The site on this MmcQ/YjbR family DNA-binding protein from Bacteroidales posed a mixed chemical problem. A helix, a strand edge and nearby loops set greasy side chains among charged ones, so a binder had to cover hydrophobic surface without stranding charges or backbone polar groups. All structures and binding outcomes here were computed, not measured.

Target sequence: MNIEDVRYYALGLGDVTEDMFAENWLSFRVGGKWFLLVWLESPEPRVAVKLPPEVGLELRERYPGVQPAYHMNKSHWNDLYLERLGDGFIREQIARSYRLVSDSLPKRGNRENGKGRT

Starting nanobody: QVQLQESGGGLVQAGGSLRLSCAASGSTSRILVMGWYRQAPGKEREFVAGILGNVYTFYADSVKGRFTISRDNDTVYLQMNSLKPEDTAVYYCAAALSRRTGRTLRVDYWGQGTQVTVSS

Modelled complex:
């Protein structure tokens, strides 16, 4: 699974926006909040996803291709190394990140539009 | 509105090289992906190469190792080496904007095309 395959999958999840938030940093948002980040200059292709800390800890112990995020808050953000992991697993973690962020959004009337968390 | 202008097409012998250029003008700030498609007579337009941002390149299997895409600001280049007669086509510059919602990858703007002819 390459970066284009990841983009295709993420954009299909519904209400997803895609933008370059910094030079060669691609972000995917739901309700204005990041759920998937890509550093396009990475020598080994990887994507960062937001997971519950206990899930992230378990996955990092079981899969060498799951690492604490190098550039983000390490308690929630995890790097998925695309060449070390199966396509179905990568899609599952992206979908999990999407649901986590989507479920955390304020209900109607309190939603923060257009803002990402750093 | 984005306008795309290709240049650098022509006639070349098999095994030769060409360099295509495409300049984007107009409202270019939202262009996320630039790339190249081609269409041979009687065939459907097919993807050739793309560049995401200004660093992440991706290619159709048929051109990997022979073609190189690069981008400098709003100009994209396609270096075509080891050309074969089956590379003969009209080459179209393409641009895709960043997406807000649920849409898959699609081209938002096309150039007029530039002819590449590879003789045996």
């Amino acid at each position: 699974m390459n970066i284009e395959d990841v983009r295709y999958y993420a954009l299909g999840l519904g209400d997803v926006t895609e933008d370059m938030f910094a030079e060669n940093w691609l972000s995917f948002r739901v309700g204005g909040k990041w759920f998937l980040l890509v550093w396009l200059e990475s020598p080994e292709p990887r994507v960062a996803v937001k997971l519950p800390p206990e899930v992230g800890l378990e996955l990092r112990e079981r899969y060498p291709g799951v690492q604490p995020a190098y550039h983000m808050n390490k308690s929630h953000w995890n790097d998925l190394y695309l060449e070390r992991l199966g396509d179905g697993f990568i899609r599952e973690q992206i979908a999990r990140s999407y649901r986590l962020v989507s479920d955390s959004l304020p209900k109607r009337g309190n939603r923060e539009n257009g803002k990402g968390r750093t | 509105q984005v306008q795309l202008q290709e240049s650098g097409g022509g006639l070349v012998q098999a095994g030769g090289s060409l360099r295509l250029s495409c300049a984007a003008s107009g409202s270019t700030s939202r262009i996320l992906v630039m790339g190249w498609y081609r269409q041979a007579p009687g065939k459907e337009r097919e993807f050739v190469a793309g560049i995401l941002g200004n660093v992440y390149t991706f290619y159709a299997d048929s051109v990997k190792g022979r073609f190189t895409i690069s981008r400098d600001n709003d100009t994209v280049y396609l270096q075509m080496n080891s050309l074969k007669p089956e590379d003969t086509a009209v080459y179209y510059c393409a641009a895709a904007l960043s997406r807000r919602t649920g849409r898959t990858l699609r081209v938002d703007y096309w150039g007029q095309g530039t002819q590449v002819t590879v003789s045996s």

Numbering runs sequentially along each chain, not by an antibody scheme. The nanobody began with CDR1 against the target's strands, CDR2 near target I3 and L40, and CDR3 along the helix and the strand edge at T17 and E18. Every change was made in the nanobody, on the current lead, initially this starting sequence.

## Design 1

Y56E in CDR2 came with T104S in CDR3. Y56 had packed against target I3 and L40 and hydrogen-bonded to the I3 backbone, while T104 lay against target Y8. With both changes, predicted affinity fell sharply. No reliable pose emerged, perhaps because glutamate put a charge where a ring had covered hydrophobic surface.

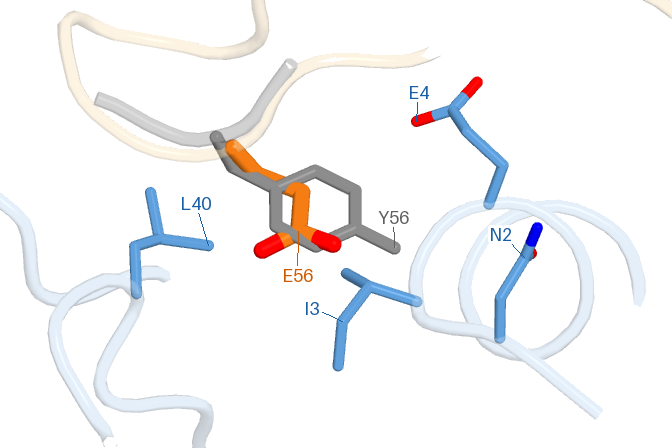
Y56E near target I3 and L40, with the old side chain gray, the new one orange and target residues blue. These views use one predicted model apiece and draw its polar contacts as dashes; the discussion ignores those that don't recur across predictions.

## Design 2

F58V shrank a CDR2 ring that rested on target E4, and S98N altered a CDR3 residue that grazed target E18. In silico, the pair lowered affinity greatly. The binder found no convincing placement; valine may have been too short to reach E4.

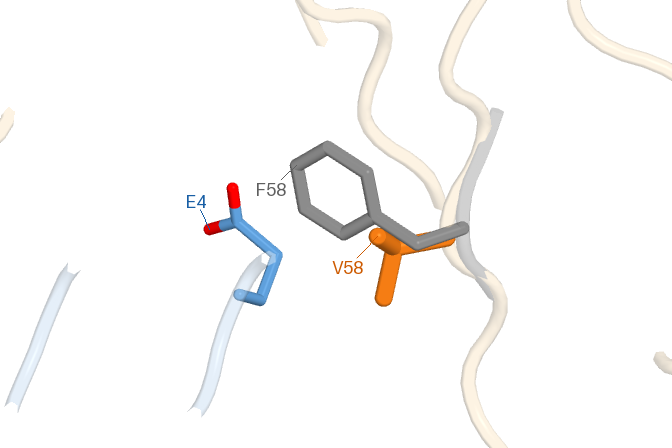
F58V beside target E4.

## Design 3

F58M replaced the same ring, alongside L105I in CDR3, where leucine brushed target E4, R7 and L11. When these were modeled, the complex was strongly destabilized. The pose was uncertain. Methionine has length but no flat face, which may have mattered, though isoleucine could also have disturbed CDR3.

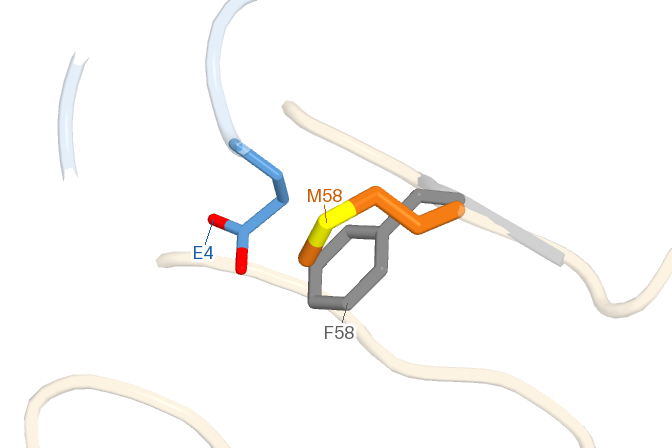
F58M beside target E4.

## Design 4

L32R changed the CDR1 leucine lying on target E18, M20 and L26, and Y56Q removed the ring over target I3 and L40. The pair was predicted to weaken binding severely. No dependable pose remained, plausibly because two hydrophobic patches had received polar partners.

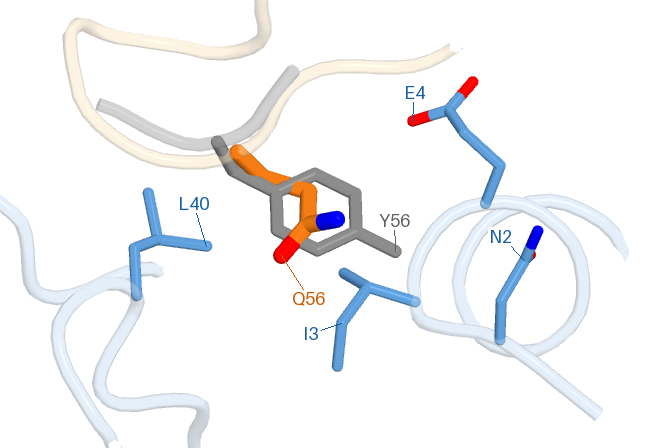
Y56Q near target I3 and L40.

## Design 5

Y56I put an aliphatic group in place of the tyrosine at target I3, while G102R enlarged a CDR3 glycine that skimmed target L11 and G12. Expected affinity dropped steeply, with no settled pose. Isoleucine could not supply a side-chain hydrogen bond, and arginine may have crowded the loop.

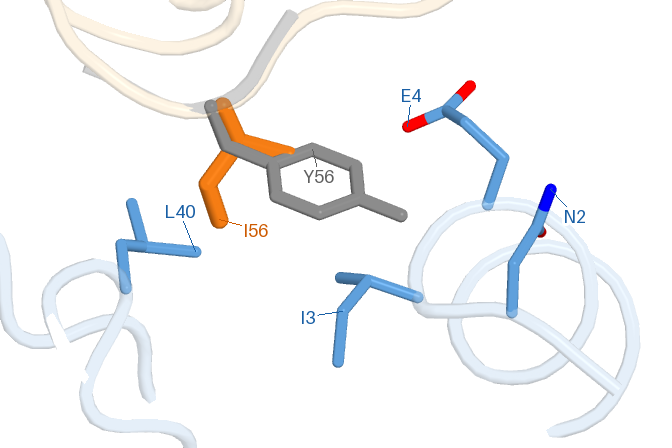
Y56I near target I3 and L40.

## Design 6

L52G and V55I both lay in CDR2, where L52 contacted target R7 and L40, and V55 contacted target N24 and L40. In silico, affinity was much lower, and the binder could not be placed with confidence. Glycine probably left a hollow that a slightly larger neighbor could not fill.

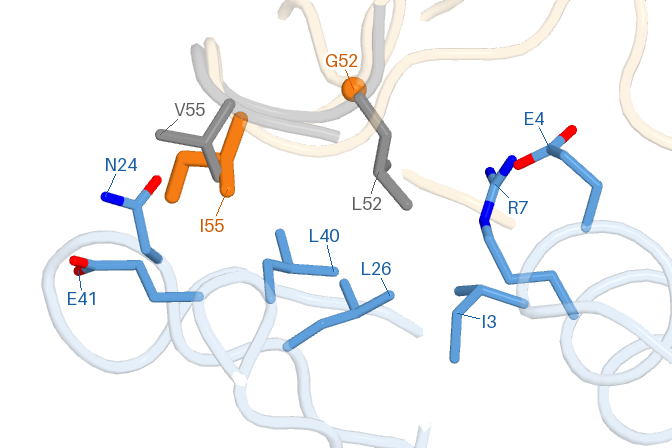
L52G and V55I among target R7, N24, L26 and L40.

## Design 7

F58L exchanged the ring on target E4, and R99V altered a CDR3 residue whose backbone hydrogen-bonded to that of target E18. The modeled complex was greatly destabilized and had no trustworthy pose. Valine retains the backbone groups, so lost side-chain packing or altered loop shape seemed likelier causes.

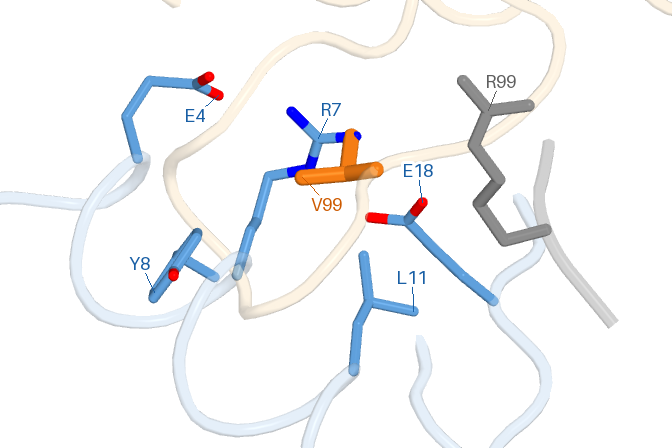
R99V near target R7, L11 and E18.

## Design 8

N54R changed a CDR2 residue just reaching target E23 and N24, and T104S trimmed the threonine against target Y8. Together they were predicted to strengthen binding, and this became the current lead.

R54 made no steady contact and S104 only grazed Y8. Elsewhere, binder L32 took over packing on target R7 from L52, and the backbones of binder L97 and R99 gained hydrogen bonds to target R7 and E18, respectively. The loops may have settled differently, but neither change could be credited alone. Serine's tolerance here pointed toward Y56E as the trouble in design 1.

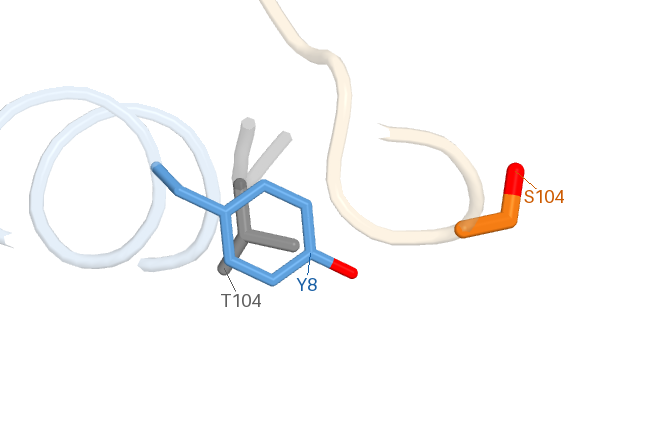
T104S beside target Y8.

## Design 9

F58N replaced the ring now touching target N2 and E4, and R103Y replaced a CDR3 arginine against target G12. Predicted affinity fell far below the current lead's. No clear pose formed, consistent with the earlier losses of the ring at 58, though R103Y may have contributed.

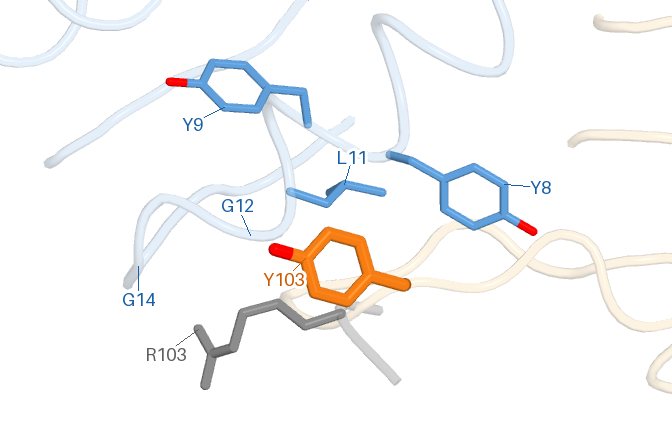
R103Y near target Y8, L11 and G12.

## Design 10

F58Y added a hydroxyl to the ring on target N2 and E4, while T101S trimmed a CDR3 residue lightly touching target L11, D15 and V16. In silico, the pair raised affinity, and both changes were carried into the current lead.

Y58 kept the E4 packing, S101 brushed V16, and binder S104 gained packing on target L11. Preserving the ring probably maintained the fit, and the smaller serine may have let CDR3 settle closer, though their contributions were not separated.

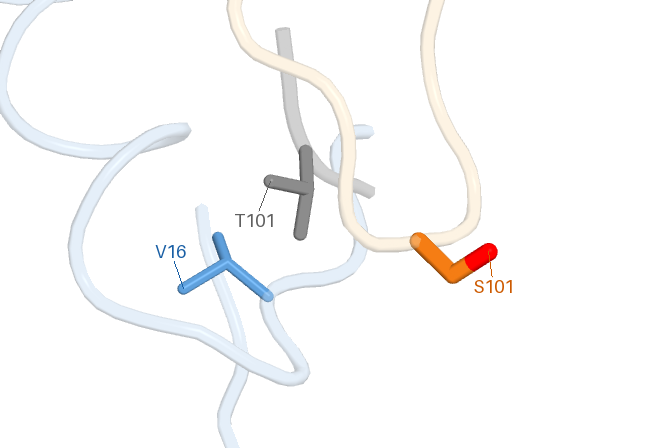
T101S beside target V16.

## Design 11

Y56I again removed the tyrosine on target I3 and L40, this time with L105F, whose leucine skimmed target R7 and Y8. When these were modeled, the complex was markedly destabilized.

The binder shifted: I56 merely brushed target E4 and R7, and F105 found no stable partner. Binder Y58 and S101 gained hydrogen bonds, but L32 lost target R7 and M20, and L52 lost target L40. This suggested that Y56 had helped hold the other loops in register.

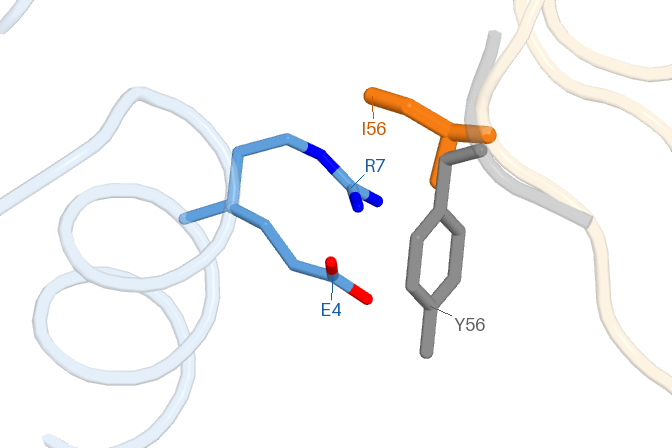
Y56I with target E4 and R7.

## Design 12

L97R and R106I both altered CDR3. The L97 backbone had hydrogen-bonded to target R7, while R106 formed a salt bridge with target D5 and lay against Y8. Binding was predicted to weaken greatly.

I106 kept the Y8 packing without the salt bridge, and R97 made only glancing contact with R7. Binder S101 gained contacts with target G14 and V16, but S104 lost L11. Removing a favorable charge pair while bringing two arginines together probably explained the decline.

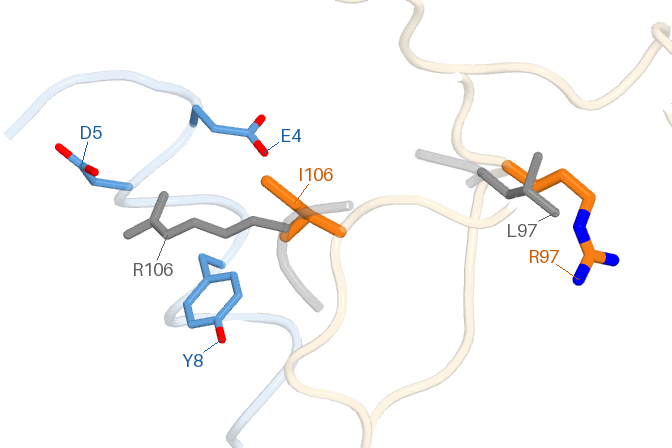
R106I and L97R with target E4, D5 and Y8.

## Design 13

Y56D and S104D introduced acids where tyrosine had covered target I3 and L40 and serine had met target Y8 and L11. Expected affinity plunged, and no credible pose remained. Burying carboxylates against these largely nonpolar surfaces was probably costly.

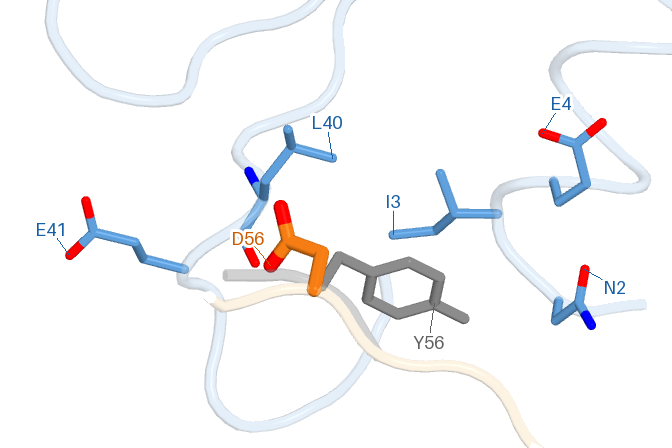
Y56D near target I3, E4 and L40.

## Design 14

Y56Q replaced the tyrosine at target I3 and L40, and S101G removed a side chain that grazed target V16. In silico, affinity dropped heavily, leaving the pose unresolved. Glutamine can donate a hydrogen bond but presumably lacked the ring's reach and packing, while glycine may have loosened CDR3.

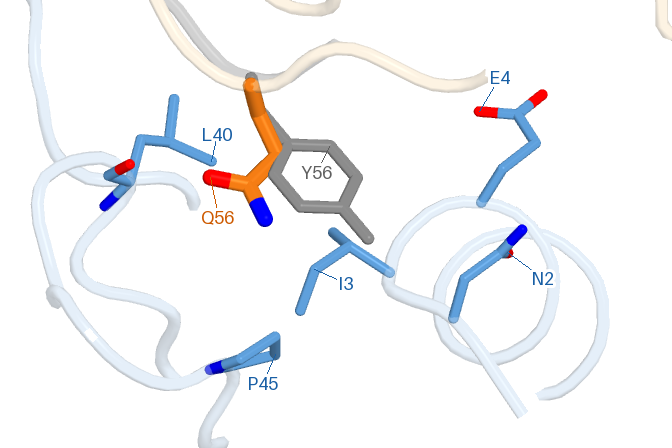
Y56Q near target I3 and L40.

## Design 15

L52Y enlarged the leucine now on target L26 and L40. R99K replaced an arginine that lay against target L11, close to the like-charged R7, with its backbone bonded to E18. The modeled complex was severely destabilized, without a reliable pose. Lysine kept the charge, so crowding by tyrosine seemed plausible, though arginine's shape may also have mattered.

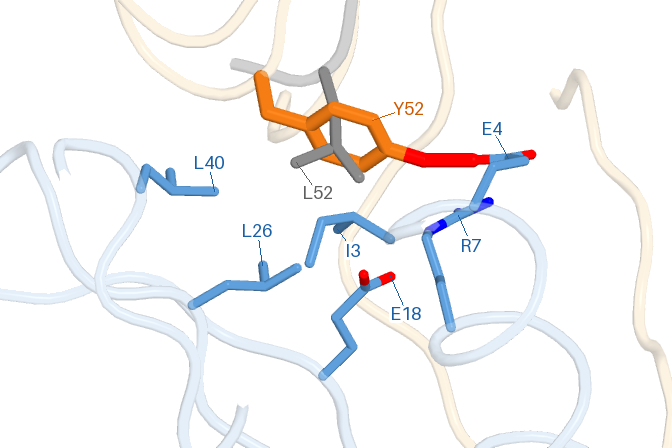
L52Y among target R7, L26 and L40.

## Design 16

L32D put an acid in place of the leucine contacting target R7, E18, M20 and L26, while S101Y enlarged the serine beside target V16. The pair was predicted to weaken binding drastically, and no firm pose emerged. Like arginine earlier, aspartate probably suited the greasy patch poorly, and tyrosine may have been too bulky at 101.

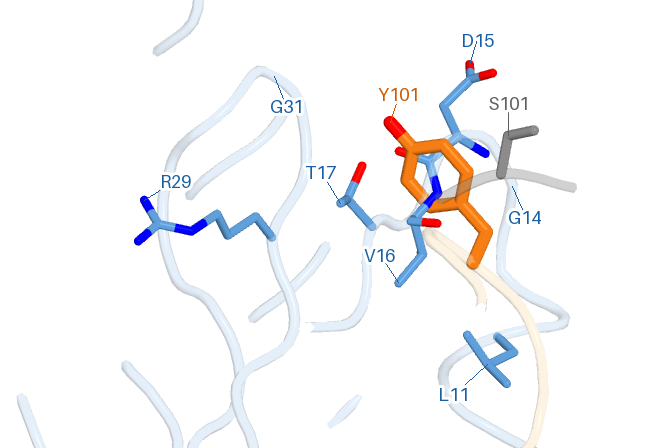
S101Y near target L11, D15 and V16.

## What the target wants

The best design overall was design 10, which carried N54R, F58Y, T101S and T104S and was predicted, in a confident pose, to bind far better than the start.

Final nanobody: QVQLQESGGGLVQAGGSLRLSCAASGSTSRILVMGWYRQAPGKEREFVAGILGRVYTYYADSVKGRFTISRDNDTVYLQMNSLKPEDTAVYYCAAALSRRSGRSLRVDYWGQGTQVTVSS

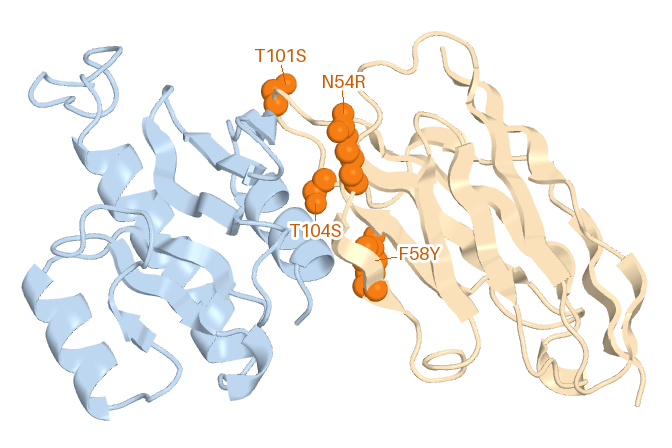
The final complex, with the target pale blue, the binder pale orange and changed side chains as orange spheres.

Because changes came in pairs, the preferences of single positions remained inferences. The predictions favored hydrophobic cover from binder L32 over target M20 and L26, and from L52 and V55 around target L40. They favored tyrosine at 56, combining packing with a hydrogen bond to the target I3 backbone, and an aromatic ring at 58 against target E4.

In CDR3, they favored backbone hydrogen bonds from L97 to target R7 and from R99 and R100 to the strand edge, with arginine retained at 99. Small hydroxyl side chains suited 101 and 104, and arginine at 106 complemented target D5. The predictions argued against charges on the hydrophobic patches, losing either CDR2 ring, large size changes at 52 or 101, and another positive charge at 97 beside target R7.